Q: The target is a SARP family transcriptional regulator from Actinoplanes sp., and the binder is a 70-residue minibinder. Which surface of the target does the binder cover?
Target sequence: MVCSPRLRGCSWHRSARPTGGVWGLHPAVSLWVDVDHFEERAAQARTEERAGHTEAAVAAYEDLLGRYRGEFVVDGPYEEWAAPRRERLRLQHLDALDRLAQLHLDAGRCARAADLAQRLLAEDPCREHAHRLLMRCHSRRGLPHLALLQFRSCVRTLNRELRVEPAPETVALFRAIRRHDQV
Starting binder sequence: MARYSMNYIGFDKDGKSVVEGVLTADVKEPLDQQEQLQLVDMGEALLKRELKDEFGAAEVQINSIALVNN

This is the structural model for those sequences.
Amino acid sequence: MVCSPRLRGCSWHRSARPTGGVWGLHPAVSLWVDVDHFEERAAQARTEERAGHTEAAVAAYEDLLGRYRGEFVVDGPYEEWAAPRRERLRLQHLDALDRLAQLHLDAGRCARAADLAQRLLAEDPCREHAHRLLMRCHSRRGLPHLALLQFRSCVRTLNRELRVEPAPETVALFRAIRRHDQV
Amino acid sequence: MARYSMNYIGFDKDGKSVVEGVLTADVKEPLDQQEQLQLVDMGEALLKRELKDEFGAAEVQINSIALVNN
Repeated sequence: MVCSPRLRGCSWHRSARPTGGVWGLHPAVSLWVDVDHFEERAAQARTEERAGHTEAAVAAYEDLLGRYRGEFVVDGPYEEWAAPRRERLRLQHLDALDRLAQLHLDAGRCARAADLAQRLLAEDPCREHAHRLLMRCHSRRGLPHLALLQFRSCVRTLNRELRVEPAPETVALFRAIRRHDQV
Repeated sequence: MARYSMNYIGFDKDGKSVVEGVLTADVKEPLDQQEQLQLVDMGEALLKRELKDEFGAAEVQINSIALVNN
């Protein structure tokens, strides 16, 4: 493969930090969302979505996610009581991000959908639907090379974490983008 | 001059994340889309060599590339 002349003589700089540890500048913080109110609002949002009340569902998911600021706990021991509630809340939060991102994409709000999909992948790198959302967003923005890069990241992540190949739907989306199909 | 910013993660031989960061590349002119993918490939090869001994990174994955706005 012949290297482009524009790539000759480029200079590189990098940052690097270890992963999998607690940063020394982060306090041990446990943030509690009122679990009962969060679950009630999540159910309301799903009800609006299933009823086809798209903008009401968007508003409900946006409100729900605005109240959930995430967790900053990296050092605290989990109590037997707290761990299952925290995990259930985390899964509901990820599901809300996923559903809201799709609603924004369907409404043509690609920048918002992409932001939500990125937040989702930061928490769940193997959520294939979020990878597909980003691929569609990049393609619709006229950046198919970023969609192809996203697909490559998806394949590598699924192989590394789960030892599986992407779903046929994801492969079909990749092929459609390579053909410059509208997706 | 055009500057590209690339987020990356390095993984050990067992697939565990061991390092992350940003790779920046300065080039004389803005790159087209194919050249940006070539830059990503070059960056991964560079990072794989540089991060092997210090962090034990056996593989490196660049997940994004963007032109830096100034």

A: It covers a strand running from S11 to P18 and the helices beside it. The binder's strand 2 pairs with that strand, backbone to backbone. Its helix 1 lies over the target's L7, W12 and H145, and its strand 3 reaches S153, R156 and R160. The surface mixes greasy patches (L7, W12, A16, L149) with many arginines, and binder acids already face R6, R14, R17, R152 and R156. All structures and outcomes here are computed; nothing has been measured in the laboratory.

Q: Take V19→H/L51→K/I65→V. V19, on strand 2, packs on the target's A16 and its backbone bonds to T19; L51, on helix 1, packs on R14; I65, on strand 3, lies near L146 and L149. Does this design undermine what the running best is predicted to do well?

A: Yes, it is predicted to undermine it, so the starting design stays the running best. The model finds no dependable pose, so there are no new contacts to read. K51 would bring positive charge towards R14, a possible cause, but the three mutations can't be separated.

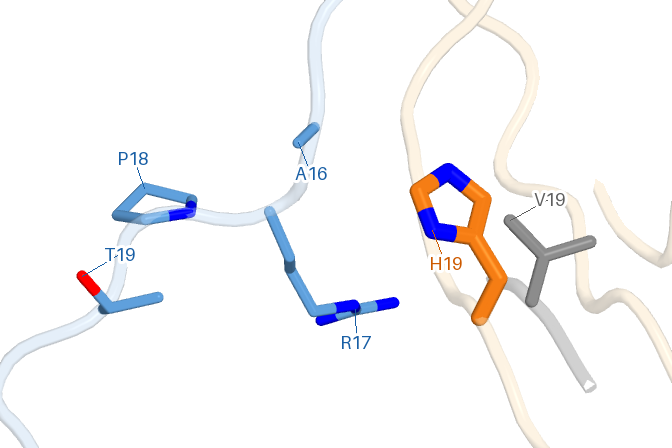
Close-up of V19→H, with the old side chain in gray, the new one in orange and the target's A16, R17, P18 and T19 in blue. Throughout, dashed lines are the polar contacts of just the one model drawn; the description keeps to bonds found in a majority of the models.

Q: Now V19→Y alone, at the same valine against A16. How does it stack up against the running best on predicted binding?

A: Behind it, by prediction, and the running best is unchanged. Again the model settles on no reliable pose. Tyrosine is much larger than valine, so it may be too bulky for the place beside A16.

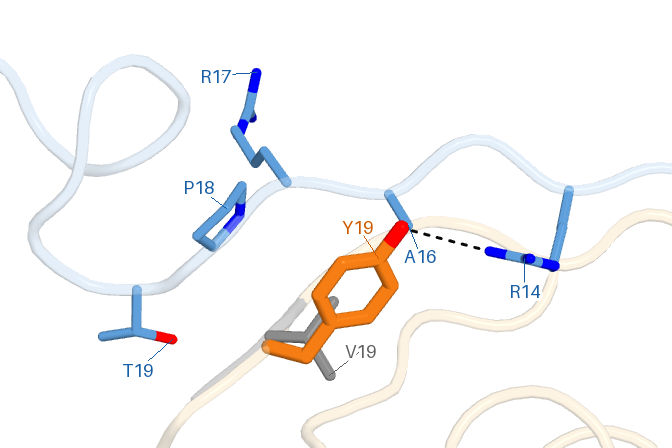
Close-up of V19→Y, with the target's R14, A16, R17, P18 and T19.

Q: D41→E/V60→E is next. D41, on helix 1, forms a salt bridge with the target's R152; V60, on strand 3, only comes near R156. Does the design retain, exceed or fall short of the running best's predicted binding?

A: It is predicted to fall short, and is not carried forward. No trustworthy pose emerges. Both mutations put an acid near an arginine, which charge alone would favor, so the contacts don't explain the result.

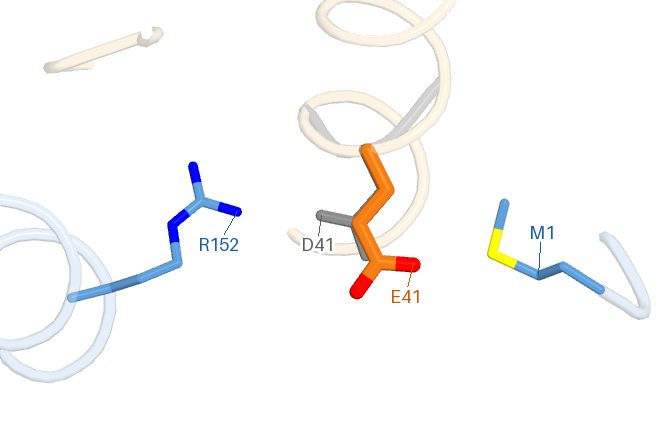
Close-up of D41→E, with the target's M1 and R152.

Q: Consider F11→Y/E20→K/L46→K. F11, on strand 1, packs on the target's R160. E20, on strand 2, pairs with R17 through its backbone, forms a salt bridge with it, and packs on R17 and T19. L46, on helix 1, packs on W12. Is this a predicted upgrade?

A: Yes, it's a predicted upgrade, and all three mutations are carried forward. Y11 packs on R160 and E161 and hydrogen-bonds to E161. K20 keeps its backbone pairing despite sitting near the like-charged R17, while its side chain bonds to A122's backbone and forms a salt bridge with E123. K46 still packs on W12. The new polar partners probably help, but credit is shared among the three.

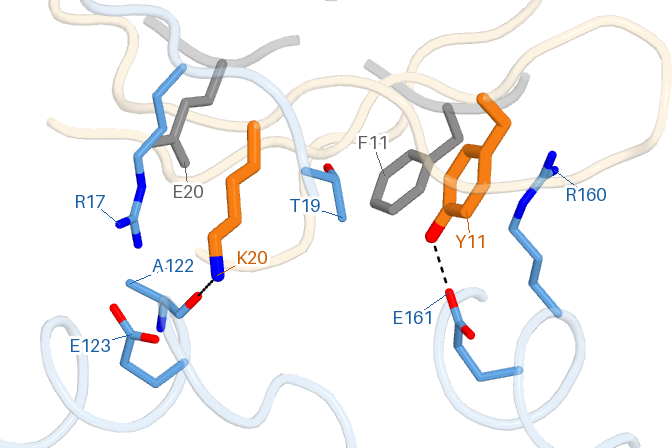
Close-up of E20→K and F11→Y, with the target's R17, T19, A122, E123, R160 and E161.

Q: Next, Q33→A. Q33 is on helix 1, where it packs on the target's H145. What's the verdict: tighter, looser or the same predicted binding?

A: Looser, by prediction; Q33 stays. A33 merely comes near L143, and the packing on H145 is gone. Alanine is probably too short to cover that histidine. A new salt bridge from the binder's E59 to R160 doesn't make up for it.

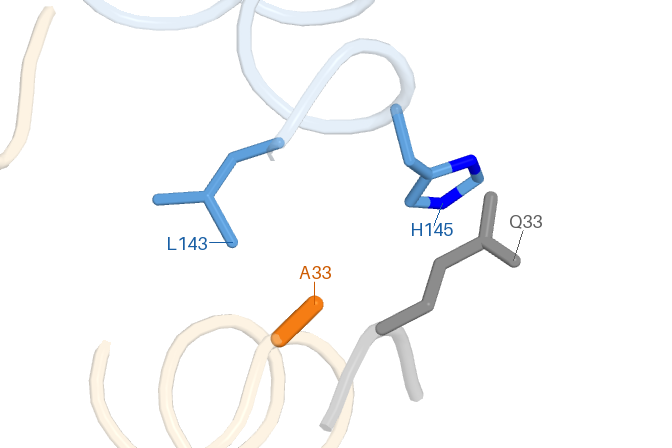
Close-up of Q33→A, with the target's L143 and H145.

Q: What about I65→L/L67→F, both on strand 3? I65 bonds through its backbone to the target's H138 and Q150 and packs on L146 and L149. L67 bonds through its backbone to R141 and packs on L143. Does the design reduce how well the binder is predicted to hold on?

A: Yes, the predicted hold is much reduced, and neither mutation is kept. L65 retains H138 and L146 but loses Q150 and L149. F67 is left with only a loose approach to R141. The larger aromatic ring may not fit where L67 sat, though the pair can't be split.

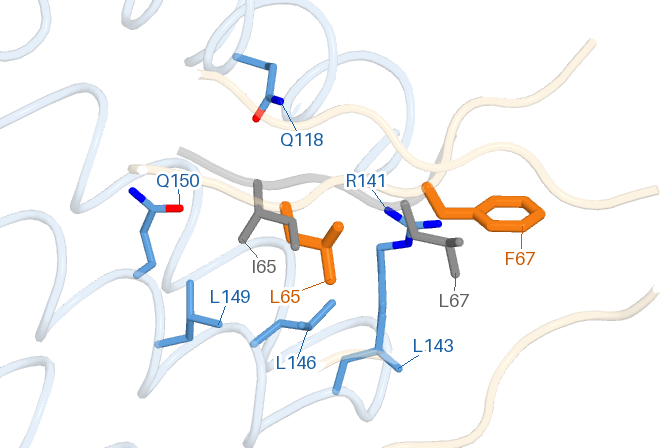
Close-up of I65→L and L67→F, with the target's Q118, R141, L143, L146, L149 and Q150.

Q: K28→P changes a loop lysine with no steady contact on the target. Does it undermine what the running best is predicted to do well?

A: Yes, by prediction, and K28 is retained. P28 packs on the target's G9, but losses appear elsewhere: K20's salt bridge with E123, T24's side-chain bond to H13's backbone, and L47's packing on R14. Proline is rigid, so it may shift the loop and what follows from it.

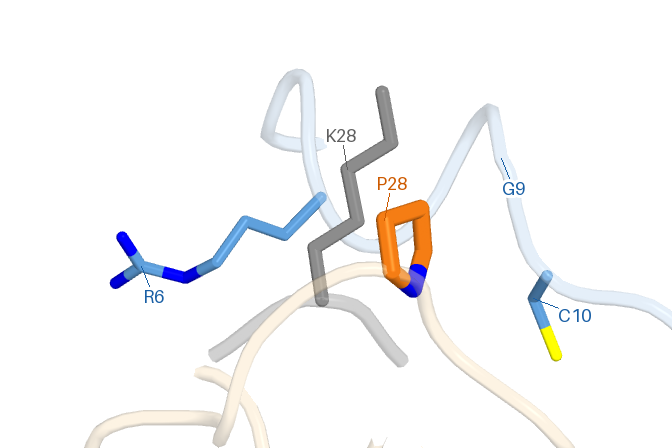
Close-up of K28→P, with the target's R6, G9 and C10.

Q: Y11→W/K46→W puts tryptophan at two places. Y11 packs on the target's R160 and E161 and hydrogen-bonds to E161; K46 packs on W12. How does the design compare with the running best on predicted binding?

A: Far behind it, by prediction, so Y11 and K46 remain. The model gives no pose worth reading. Two bulky rings arriving together may be too much for the interface, but which one does the damage is unknown.

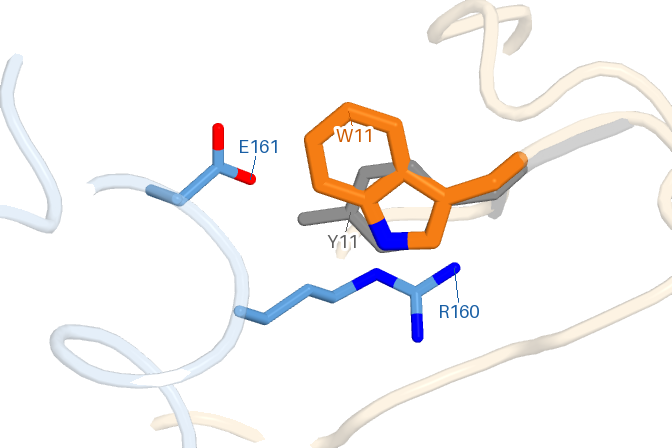
Close-up of Y11→W, laid onto the earlier design's pose, with the target's R160 and E161.

Q: And E35→Y/S64→A? E35, on helix 1, hydrogen-bonds to the target's S4, forms a salt bridge with R6, and packs on both and on L7. S64, on strand 3, hydrogen-bonds to Q118 and packs on L121. Is the running best's predicted binding retained, exceeded or missed?

A: Missed by a wide margin, according to the prediction, and the running best stands. No usable pose results. Tyrosine lacks the negative charge that faced R6, and alanine cannot replace serine's side-chain hydrogen bond. Either loss could matter.

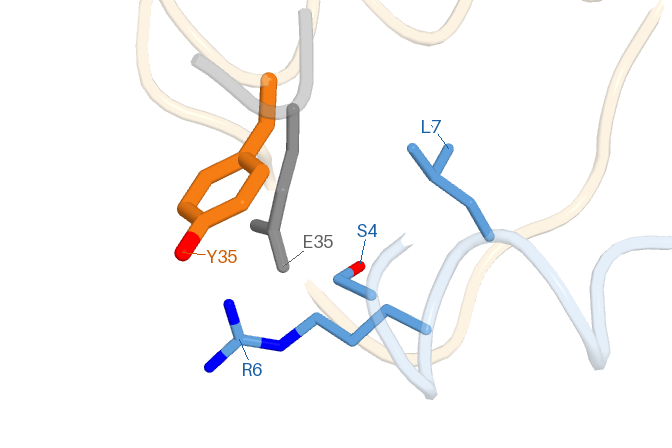
Close-up of E35→Y, laid onto the earlier design's pose, with the target's S4, R6 and L7.

Q: V22→S falls on strand 2, where V22 bonds to the target's S15 through its backbone alone. Is it a predicted upgrade over the running best?

A: Yes, it's a predicted upgrade, and S22 is carried forward. The backbone bonds to S15 remain, and the new side chain adds a hydrogen bond to the same residue. That likely outweighs losing T24's side-chain bond to H13's backbone. As a single mutation, it earns the credit itself.

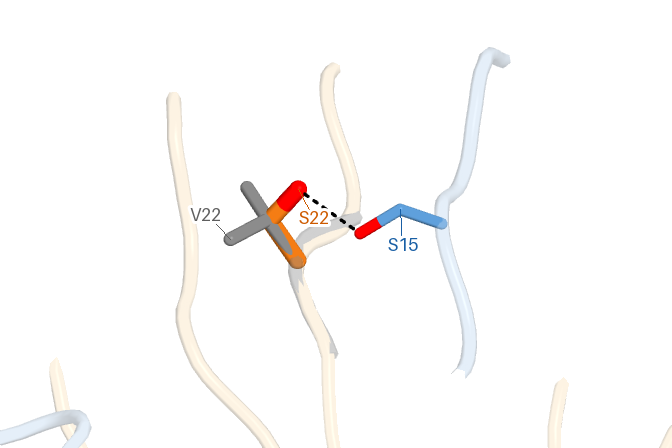
Close-up of V22→S, with the target's S15.

Q: Give a verdict on L31→D/Q38→F/K46→P. L31, in a loop, packs on the target's R6 and L7. On helix 1, Q38's side chain bonds to V2's backbone and packs on C3 and L7, while K46 packs on W12. Tighter, looser or the same predicted binding?

A: Looser, by prediction, and none of the three is adopted. D31 only nears L143, and F38 and P46 find no steady partner. The backbone pairing between the binder's V18 and T19 also disappears. Proline fits poorly within a helix, which may contribute, but the mutations can't be told apart.

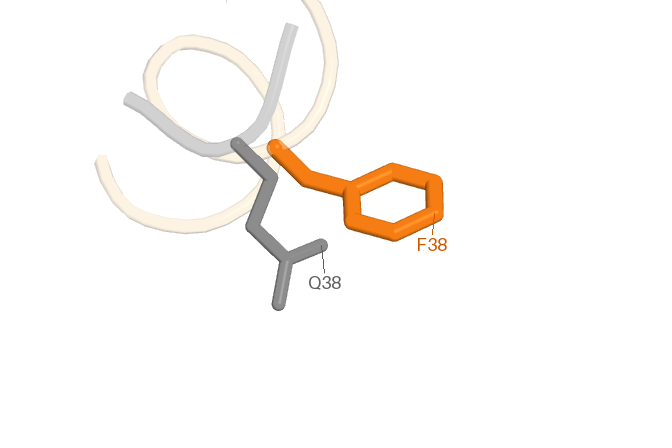
Close-up of Q38→F, with the old binder laid onto the new pose and no target residue close enough to be drawn.

Q: In A25→V/S64→T, A25 packs on the target's W12 from strand 2, and S64 hydrogen-bonds to Q118 and packs on L121 from strand 3. Does this design reduce the predicted hold on the target?

A: No, the predicted hold becomes firmer, and both mutations are carried forward. V25 packs on C10 as well as W12. T64 keeps the bond to Q118 and packs on Q118, L121 and L134. Each residue adds a little greasy bulk, which probably helps, though their shares are unknown.

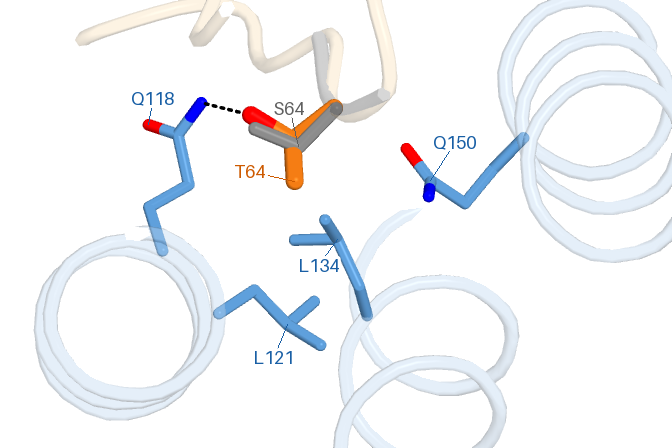
Close-up of S64→T, with the target's Q118, L121, L134 and Q150.

Q: S22→V/P30→E/L51→F touches three places. S22 bonds to the target's S15 with backbone and side chain; P30, in a loop, lies loosely near R6; L51 lies near R14 and A16. Does the design undermine what the running best is predicted to do well?

A: Yes, severely, by prediction, so the running best holds its place. V22 keeps the backbone bonds but loses the side-chain one. E30 still only approaches R6. F51 does pack on R14 and A16, yet that doesn't rescue the design. The lost bond to S15 may contribute, with the shares unresolved.

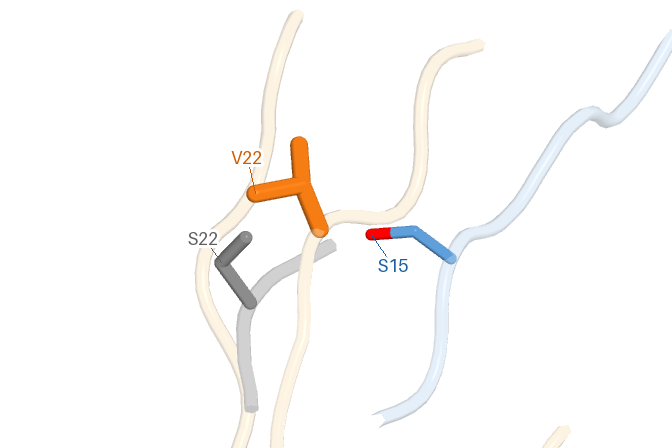
Close-up of S22→V, with the target's S15.

Q: G21→P is a single mutation on strand 2, where G21 lies close to the target's S15 and A16 without real packing. How does it stack up on predicted binding?

A: Roughly level, by prediction, so it isn't carried forward. P21 packs on A16, but V19 stops doing so, and Y8's side chain loses its bond to S15's backbone. Elsewhere L37 gains packing on L149. Gains and losses seem to cancel.

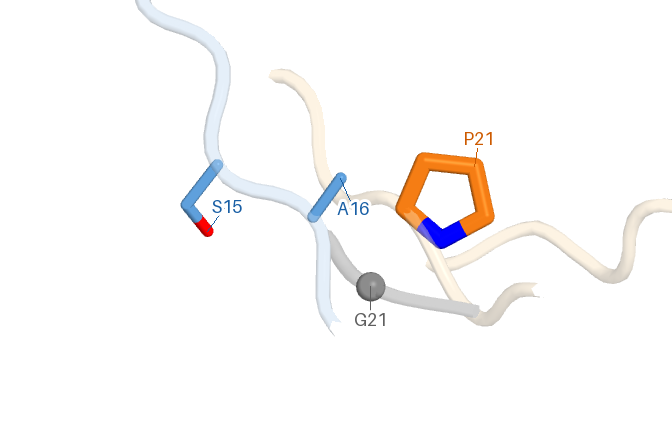
Close-up of G21→P, with the target's S15 and A16.

Q: Now G21→P/S22→V/E50→D. G21 and S22 are as before, and E50, on helix 1, forms a salt bridge with the target's R14. Does the design retain, exceed or fall short of the running best's predicted binding?

A: It falls short, by prediction, and is set aside. P21 packs on A16 and D50 keeps the salt bridge, but V22 has no side-chain bond to S15. Since G21→P alone came out level, that lost bond is a likely cause, though E50→D isn't ruled out.

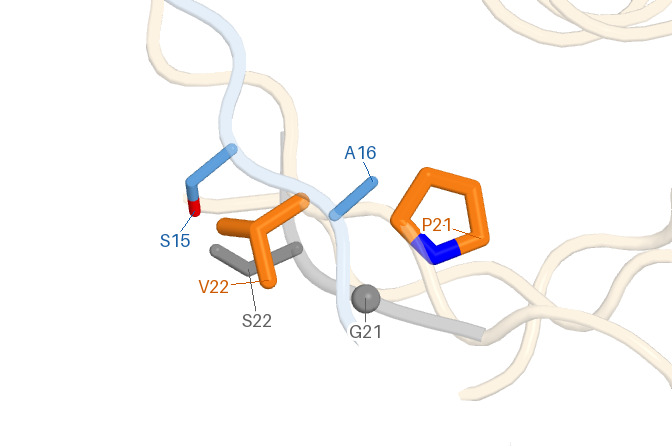
Close-up of S22→V and G21→P, with the target's S15 and A16.

Q: P30→E comes alone this time, at the loop proline near the target's R6. Is it a predicted upgrade?

A: No, it's a large predicted downgrade, and P30 stays. E30 gets no closer to R6, although the neighboring E29 forms a salt bridge with it. K20's salt bridge with E123 and E44's with R156 are both lost. Replacing a rigid proline may loosen the loop, but the contacts don't fully explain so large a drop.

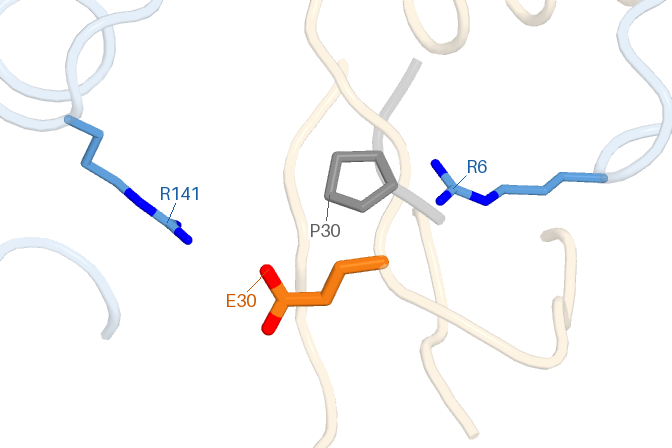
Close-up of P30→E, with the target's R6 and R141.

Q: What's the verdict on E59→K/Q61→E/N69→G? E59, on strand 3, lies near the target's R160. Q61's side chain bonds to R156's backbone and packs on R156. N69, in a loop, lies near A111 and R141. Tighter, looser or the same predicted binding?

A: Much looser, by prediction, and nothing is carried forward. E61 gains salt bridges with R156 and R160, and G69 gains a backbone bond to R141. K59, however, sits near the like-charged R160. That repulsion may be part of the trouble, but the three changes came together.

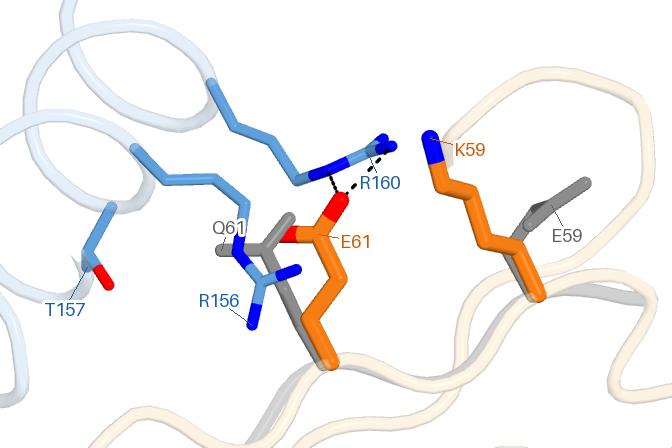
Close-up of Q61→E and E59→K, with the target's R156, T157 and R160.

Q: Finally, S22→V/Q33→P/T64→S. S22 bonds to the target's S15, Q33 hydrogen-bonds to and packs on H145, and T64 hydrogen-bonds to Q118 and packs on Q118, L121 and L134. Does this reduce the predicted hold?

A: Yes, the predicted hold is reduced, and the running best survives. V22 loses its side-chain bond, P33 packs on H145 without bonding to it, and S64 keeps Q118's hydrogen bond but loses the packing. Each swap gives something up, so the drop can't be pinned on one.

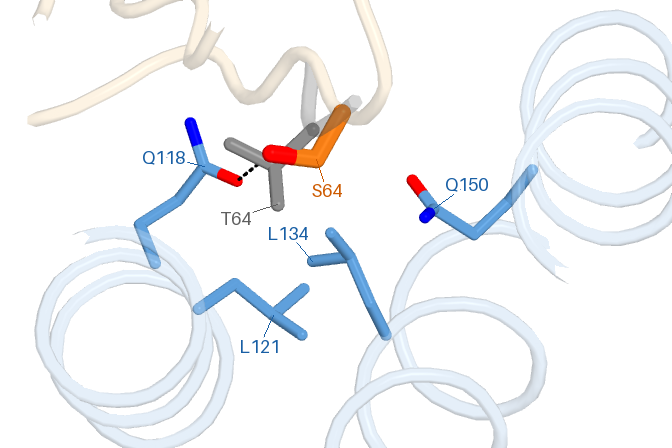
Close-up of T64→S, with the target's Q118, L121, L134 and Q150.

Q: Which design is the overall best?

A: The one carrying F11→Y/E20→K/L46→K, V22→S and A25→V/S64→T. It is predicted to bind far better than the start, though whether it really binds is unknown.
Final binder sequence: MARYSMNYIGYDKDGKSVVKGSLTVDVKEPLDQQEQLQLVDMGEAKLKRELKDEFGAAEVQINTIALVNN

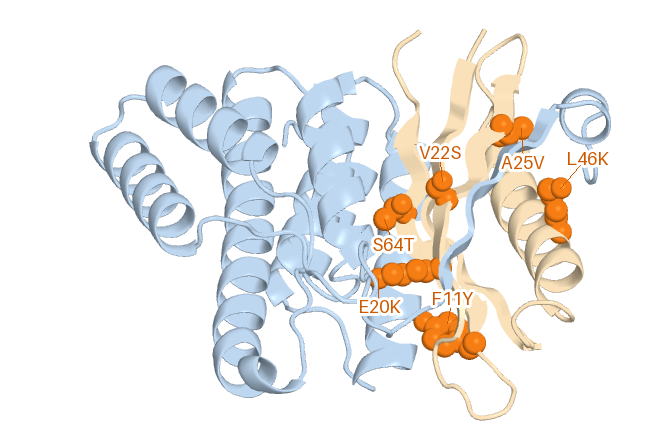
The whole final complex, with the target in pale blue, the binder in pale orange and the side chains that differ from the start as orange spheres.

Q: So what does this target want from a binder?

A: The predictions favor a strand 2 that pairs with the target's S11 to T19. Within it, position 22 wants a small hydroxyl side chain for S15: serine helped alone, and every design returning to valine did worse. Position 19 favors valine over tyrosine, and position 25 seems to suit valine near C10 and W12.

Charge should follow the local partner. Lysine at 20 can reach E123 despite R17 nearby, and tyrosine at 11 can reach E161, though their gains came together with K46. Acids at 35, 44 and 50 suit R6, R156 and R14. On helix 1, glutamine at 33 covers H145 better than alanine.

On strand 3, threonine at 64 appears to combine a hydrogen bond to Q118 with packing on L121 and L134, while I65 and L67 are best left alone as a pair. Keep P30 and K28 in the loop, even though neither contacts the target much. Be wary of tryptophan at 11 and 46 together, and of lysine at 59 near R160, though those warnings rest on combined mutations.